The target is a YdhG-like domain-containing protein from Burkholderiales, and the sequence here may be a single domain of it. The site is a largely hydrophobic face of β-strands, bordered by a helix and by loops rich in charged residues. The binder is a nanobody (VHH). Nothing here has been assayed: all structures and effects on binding are computed predictions.

Target sequence: MVTLDEAIKWGHLVYLSNGPVLLIRAEESRVLFGFWRGQRLREMDPLLKPGGKYEMATKEFREGDEVNAVLSRRLAKEAVRLNKTLGDPTKL

Starting nanobody: QVQLVETGGGLVQPGGSLRLSCTASGFTFSILASTWYRQAPGKQRELVAVIIPIIGFINYTDSVRGRFTISRDNTKNMVYLQMNSLKPEDTAVYYCNVNAQDSWGQGTQVTVSS

Predicted structure:
């Protein structure tokens, strides 16, 4: 099973496994769901938009949006696997 | 910010059970991570259980694994902690949180003693 450590960094909930994996950031009218290696995950989920530092990509959820939990779990598992094989995404 | 209200604590004998409830508000409750923490006198607040619905993740600190169950009711915006086989070591004020926000509710006291 994916092992994730929870941390609060920069006002966000950040999940860690061999470095940062994903964040969930609640904003006034949306929730951002992002991955530090999200650019590599875009084949699995083209809705992830590149942006920010490192290989980050994020997508947003607004009230009424459908959440694909199966896909989201697969993204998280792949992101953890990438950290394990490639190392901390903030250290190049 | 999300406002949090914890209920369901009380005094119980060792081996007993309690169900804690947490009411949260906000339009994004169904996506955000929900957590339970506890703090015993003179100790730091510690993570007890986490559920992250968007990725289908549930985890527990080792000392409660197999005894406690975190769950959610998205239609009622409720987070629960079912606590079974309670031990004196579980005595603490229990707090819920949503997405690790900086503000906390008053918590709910759980006391396990004979």
């Amino acid at each position: 099973m994916v092992t994730l450590d929870e941390a609060i960094k920069w006002g966000h909930l950040v999940y860690l496994s061999n470095g940062p994996v994903l964040l969930i950031r609640a904003e006034e009218s949306r929730v951002l769901f992002g991955f530090w290696r999200g650019q590599r995950l875009r084949e699995m989920d083209p809705l992830l938009k590149p942006g920010g530092k490192y290989e980050m990509a994020t997508k947003e959820f607004r009230e009424g949006d459908e959440v694909n939990a199966v896909l989201s779990r697969r993204l998280a598992k792949e992101a953890v696997r990438l950290n394990k094989t490639l190392g901390d995404p903030t250290k190049l | 910010q999300v406002q949090l209200v914890e209920t369901g604590g009380g005094l119980v004998q060792p081996g007993g059970s309690l169900r804690l409830s947490c009411t949260a508000s906000g339009f994004t409750f169904s996506i955000l991570a929900s957590t339970w923490y506890r703090q015993a006198p003179g100790k730091q607040r510690e993570l007890v259980a986490v559920i992250i619905p968007i990725i289908g993740f549930i985890n527990y600190t080792d000392s409660v694994r197999g005894r406690f169950t975190i769950s959610r009711d998205n239609t009622k915006n409720m987070v629960y902690l079912q606590m079974n086989s309670l031990k004196p070591e579980d005595t603490a004020v229990y707090y819920c949180n949503v997405n690790a926000q900086d503000s906390w509710g008053q918590g709910t006291q759980v006391t396990v003693s004979s």

Numbering is sequential along each chain and follows no antibody scheme. In the starting CDR1, F27 lies against target loop residues S29, R30, R62 and E63, I31 against target F61 and V67, and L32 against target A26 and V31. In CDR2, I52 meets target Y15, I54 meets target F33, F61 and V67, and I55 reaches target F33, S72 and A76. In CDR3, N99 and A100 touch target L13, and N99 hydrogen-bonds to the backbone of target I24.

With F27→Y + I52→P + A100→K, the starting design is predicted to bind less strongly. The mutant cannot be placed reliably, so its contacts are unknown. Proline may distort CDR2 beside target Y15, or lysine may sit poorly against the hydrophobic target I8 and L13, but the edits cannot be separated.

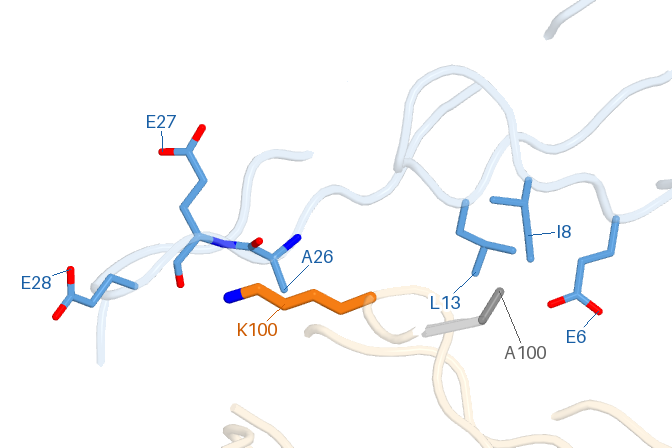
A100→K overlaid on the earlier pose, with the old side chain gray, the new one orange, and target residues including E6, I8 and L13 blue. Here and below, any dashes link polar atoms that lie close in one sampled model; a bond that most other predictions lack is treated as absent in the text.

Consider F27→I + L32→F + F57→N, which leaves predicted binding about level with the start. Position 27 lets go of the target loops, F32 keeps leucine's contacts with target A26 and V31, and position 57 in CDR2 loses an already faint contact. The pose shifts, bringing T28 to target E63 and V50 to target I8, which may offset the losses.

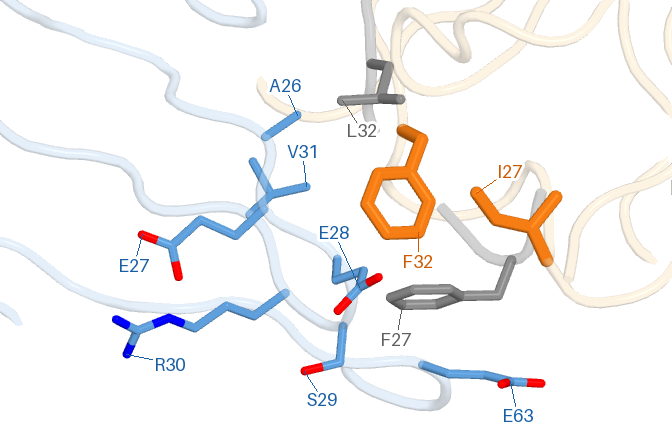
L32→F and F27→I, with target A26, S29, R30, V31 and E63.

The A33→L + G56→S + N99→D change seems to hurt modelled binding relative to the start. A33 in CDR1 and G56 in CDR2 only graze the target beforehand, while N99 bonds to the backbone of target I24. An aspartate side chain cannot donate a hydrogen bond as asparagine does, but with no dependable pose for the mutant, this explanation is a guess.

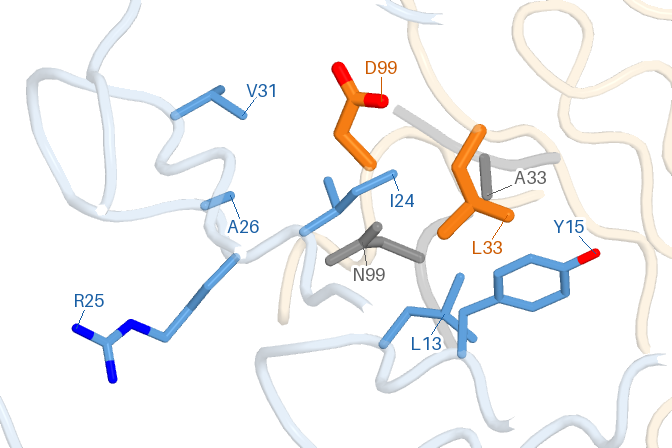
N99→D and A33→L, with target L13, Y15 and I24.

If the start is edited by A100→S, it is expected to bind about as strongly. Alanine touches target I8 and L13, and serine keeps only I8. A small polar side chain appears acceptable in this part of CDR3.

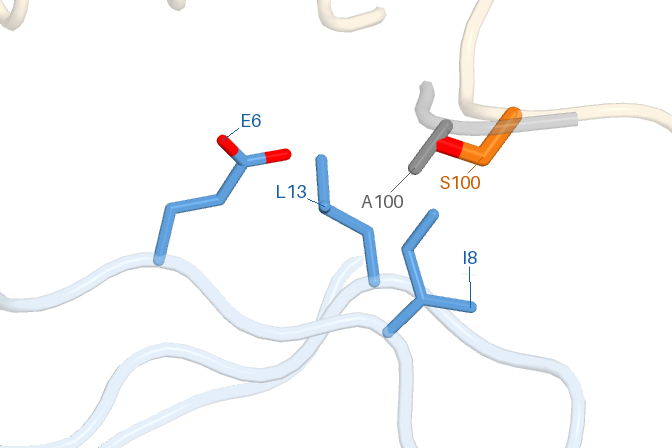
A100→S, with target E6, I8 and L13.

Take I54→G, which tends to leave the start's computed binding alone. Removing the side chain gives up target F33, F61 and V67. The nanobody resettles, however, with L32 against target I24, F33 and F61, so the leucine plausibly takes over the hydrophobic patch.

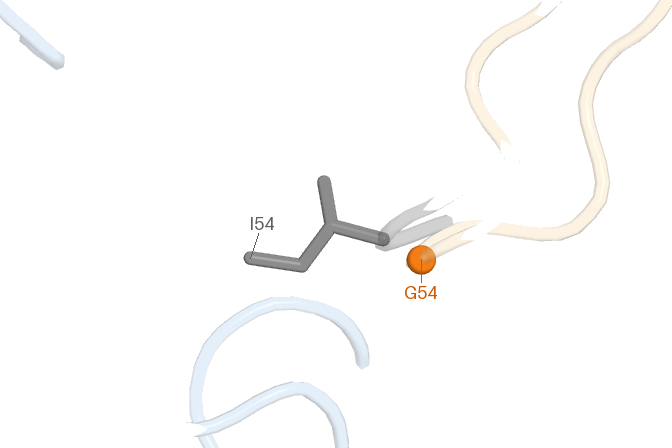
I54→G, with the old binder overlaid on the new pose.

The A33→K + I55→Y + F57→M change seems to make little difference to predicted binding. K33 forms a salt bridge with target E6, Y55 leaves the helix for target T3, L4 and Y15, and M57 touches target M1. In the shifted pose, L32 loses target V31 and I54 loses target V67, so gains and losses may cancel.

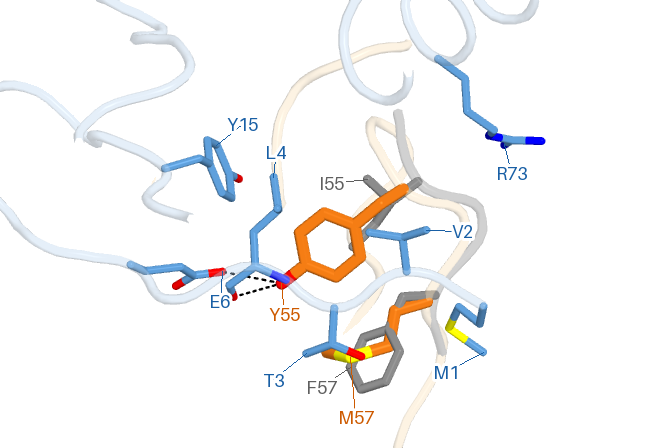
I55→Y and F57→M, with target M1, T3, L4 and Y15 and the old binder overlaid on the new pose.

Given A100→F, the start is predicted to bind less strongly. The ring rests on target H12 and L13, where alanine meets I8 and L13. The pose moves, taking F27 off target S29 and I31 off target F61 and V67. Since serine is tolerated here, bulk is the likely problem.

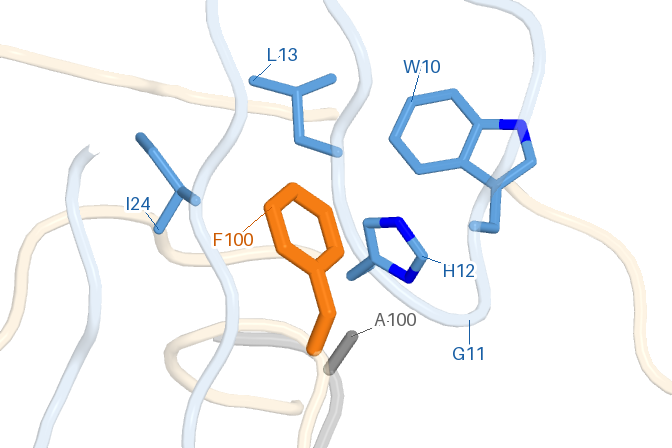
A100→F, with target H12, L13 and I24 and the old binder overlaid on the new pose.

Consider S30→P, which improves predicted binding over the start. Serine has no stable partner, whereas proline sets its nonpolar ring against target F61 and V67 and may also stiffen CDR1. I31 leaves those two residues as the pose shifts, and L32 gains target I24, F33 and F61. L32 gains the same partners in the I54→G mutant without net benefit, so the advantage may lie in adding proline while keeping I54. This mutant becomes the best design so far.

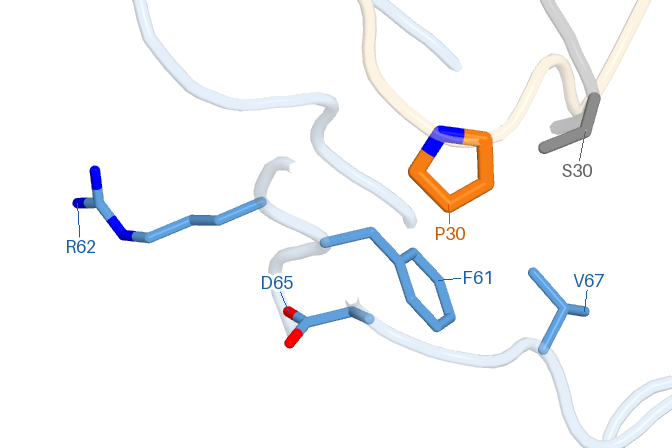
S30→P, with target F61, R62, D65 and V67.

On top of S30→P, the P53→L + F57→Y change seems to help computed binding. The contacts do not explain why. Position 53 in CDR2 only brushes target R73 either way, Y57 keeps target Y15 but drops target V2, and F29 loses target E63. Both edits are carried forward.

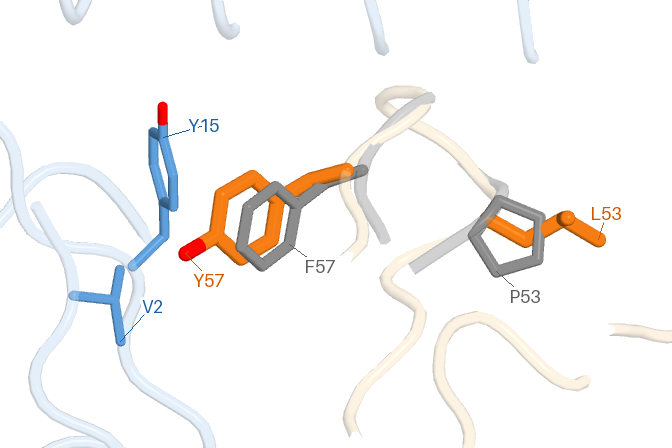
F57→Y and P53→L, with target V2 and Y15.

If that design is edited by A33→S + I52→L + A100→S, it is expected to bind more strongly. S33 stays at the margin, while L52 keeps target Y15 and trades target L13 for I24. Position 100 gives up target H12, L13 and R25 for a hydrogen bond to the backbone of target I24. Elsewhere, framework L47 gains target E6 and L13, and V50 also reaches E6. A100→S alone is neutral in the starting design, so the gain may come from the other edits or the changed context. All three join the best design so far.

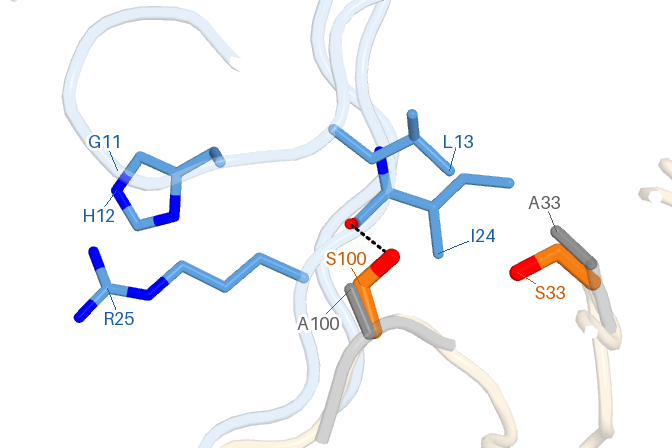
A100→S and A33→S, with target H12, L13, I24 and R25.

Take F29→D + S33→E + Y57→F, which sharply worsens predicted binding and yields no reliable pose. Before the edits, F29 in CDR1 lies on target S29, R30, V31 and R62, and Y57 hydrogen-bonds to target E6 and the backbone of target L4. Phenylalanine lacks the hydroxyl for such bonds, and E33 would bring a charge near the hydrophobic target I24. This mutant alone cannot apportion the loss.

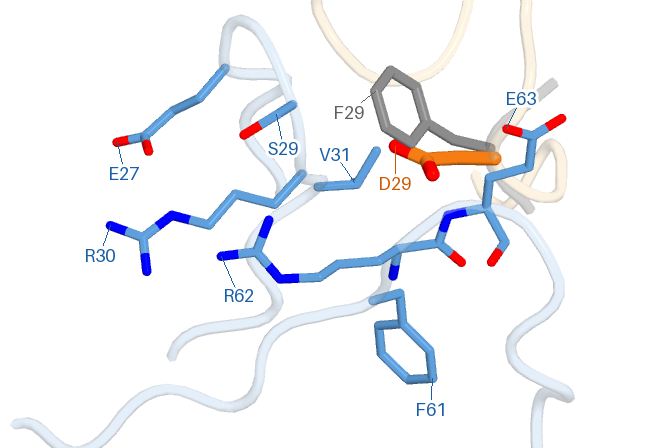
F29→D overlaid on the earlier pose, with target S29, R30, V31 and R62.

The I54→V change seems to do almost nothing to the modelled binding of the best design so far. Valine holds target F33 and V67 but no longer reaches target F61 and S72. L32 picks up target F33 and the I55 backbone bonds to target R73, perhaps compensating. I54 stays.

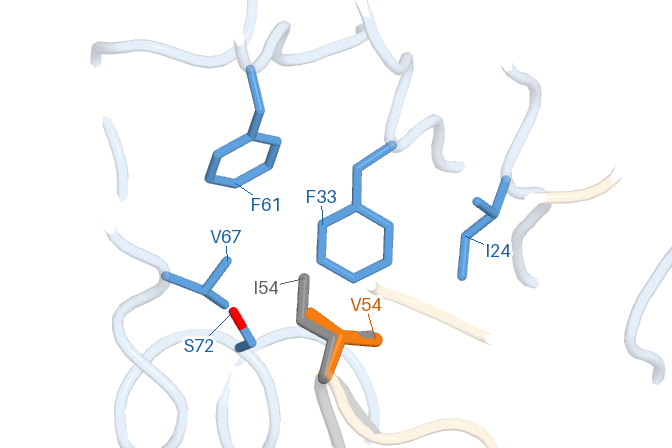
I54→V, with target F33, F61, V67 and S72.

With L32→W + V50→T, the best design so far is predicted to bind far less strongly. Tryptophan keeps target V31 and F61 and swaps target I24 for V67, while P30 loses target F61, D65 and V67. The large ring may be crowding proline off its patch. T50 in CDR2 still touches target E6 but replaces nonpolar contact with target Y15 by a hydrogen bond, and could share the responsibility.

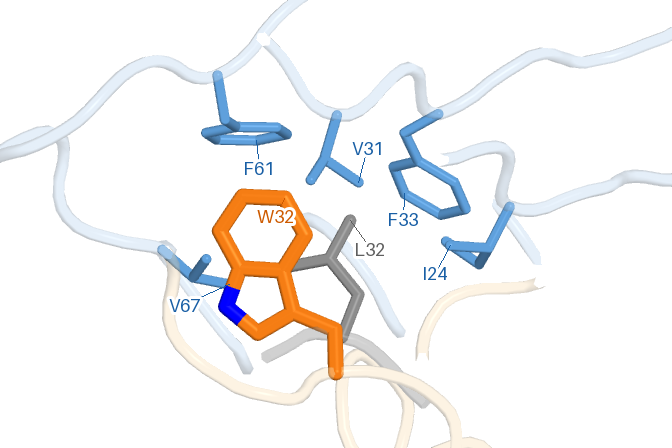
L32→W, with target I24, V31, F33, F61 and V67.

Consider I54→T + I55→P, which tends to weaken computed binding against the best design so far. T54 withdraws from target F33, F61, V67 and S72. P55 keeps target R73 but loses S72 and A76 on the same helix. CDR2 thus sheds much of its hydrophobic contact, and new contacts from L32 to target F33 and V67 apparently cannot make up for it.

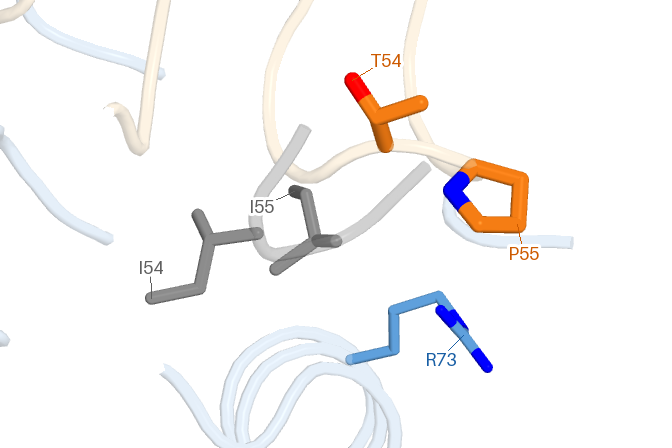
I54→T and I55→P, with target R73 and the old binder overlaid on the new pose.

The F29→D change by itself seems to leave predicted binding where it is, and is not kept. Aspartate still lies on target R30, V31 and R62, and adds hydrogen bonds to the backbone of target R30 and E63. This suggests that the large loss with F29→D + S33→E + Y57→F involves one or both of the other edits.

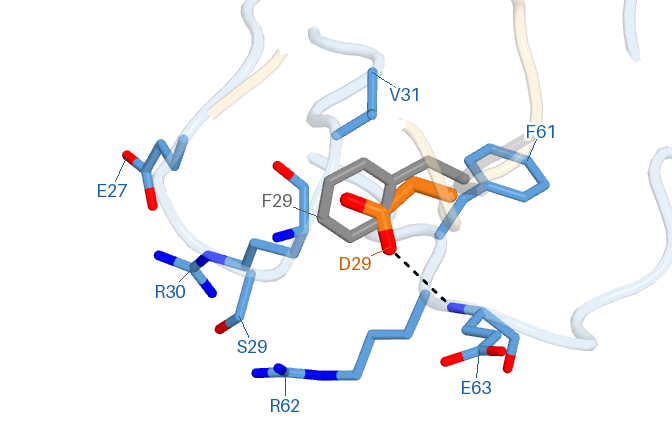
F29→D, with target R30, V31, R62 and E63.

If the best design so far receives F29→S, it is expected to bind about as strongly. Serine retains target V31 and releases target S29, R30 and R62. The aromatic ring therefore appears to contribute little, despite its broad contact with these loops. The edit is not carried forward.

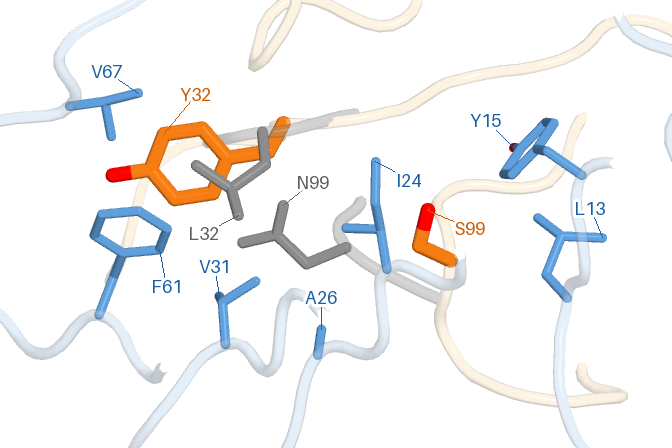
Binder F29→S, with target S29, R30, V31 and R62.

Take L32→Y + S33→A + N99→S, which greatly worsens modelled binding. Y32 keeps target V31 but exchanges target I24 and F61 for V67, and P30 loses target F61 and D65, echoing the tryptophan mutant. A33 touches target I24. S99 preserves the backbone-to-backbone bond with target A26 but loses asparagine's contacts with target I24 and V31. Crowding at 32 and lost contact at 99 are both plausible causes.

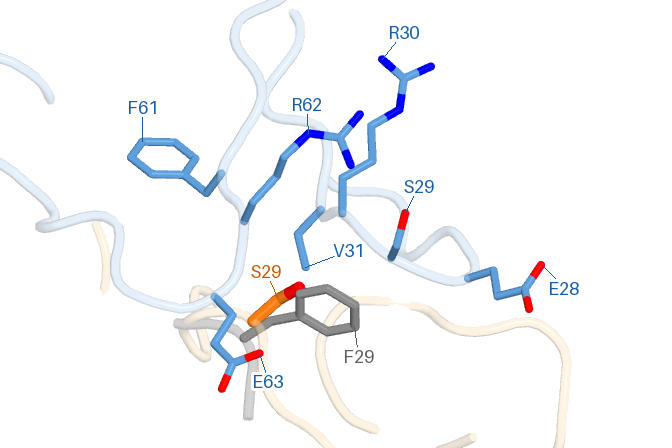
L32→Y and N99→S, with target I24, A26, V31, F61 and V67.

The Y57→K + N99→Y change seems to hurt predicted binding badly. K57 finds no lasting partner, forfeiting tyrosine's hydrogen bonds and its contacts with target L4, E6 and Y15. Y99 merely skims target A26 and E27, without the backbone bond, perhaps because its ring is too large to fit beside the strand. The pose shifts, and L47 leaves target E6 and L13. Either edit could account for the drop.

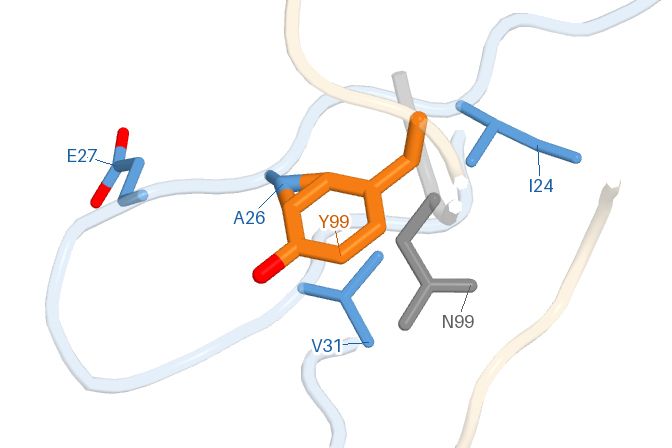
N99→Y, with target I24, A26, E27 and V31.

Edited by F29→Q + I55→S, the best design so far is predicted to bind much less strongly. Q29 keeps phenylalanine's partners and adds a hydrogen bond to the backbone of target S29. S55 touches target V2 and bonds through its backbone to target R73, but no longer fits against the helix at target S72, R73 and A76. I54 also loses target F61. Because position 29 tolerates aspartate and serine, I55→S is the likelier cause, though it is not tested alone.

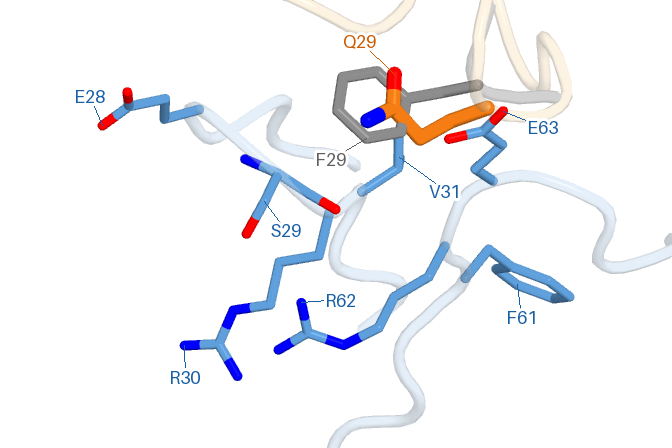
F29→Q, with target S29, R30, V31 and R62.

The best design overall carries S30→P + A33→S + I52→L + P53→L + F57→Y + A100→S. Its predicted binding is far better than that of the start, and its interface is modelled with confidence.

Final nanobody: QVQLVETGGGLVQPGGSLRLSCTASGFTFPILSSTWYRQAPGKQRELVAVILLIIGYINYTDSVRGRFTISRDNTKNMVYLQMNSLKPEDTAVYYCNVNSQDSWGQGTQVTVSS

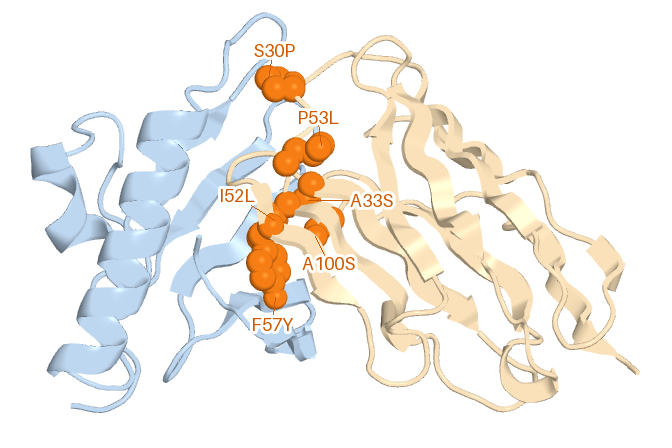
The whole final complex, with the target pale blue, the binder pale orange, and side chains that differ from the start as orange spheres.

For this target, the predictions favor compact hydrophobic side chains over the strand face and helix. P30, the only edit shown to help on its own, covers target F61 and V67, beside L32 on target I24, V31 and F61. L52 covers target Y15 and I24, I54 sits on target F33, F61 and V67, and I55 holds the helix. Valine serves about as well at 54.

Around this core, the predictions favor well-placed hydrogen bonds: Y57 to target L4 and E6, N59 to target E6, and the modestly sized N99 and S100 to the target backbone at A26 and I24. Position 29 is permissive, accepting an aromatic, acidic or small polar residue.

They argue against a bulky residue at 100, at least in the starting pose. On the less direct evidence of combined edits, they also disfavor large aromatics at 32 once P30 is present, serine or proline at 55, replacing N99, and giving up the tyrosine at 57.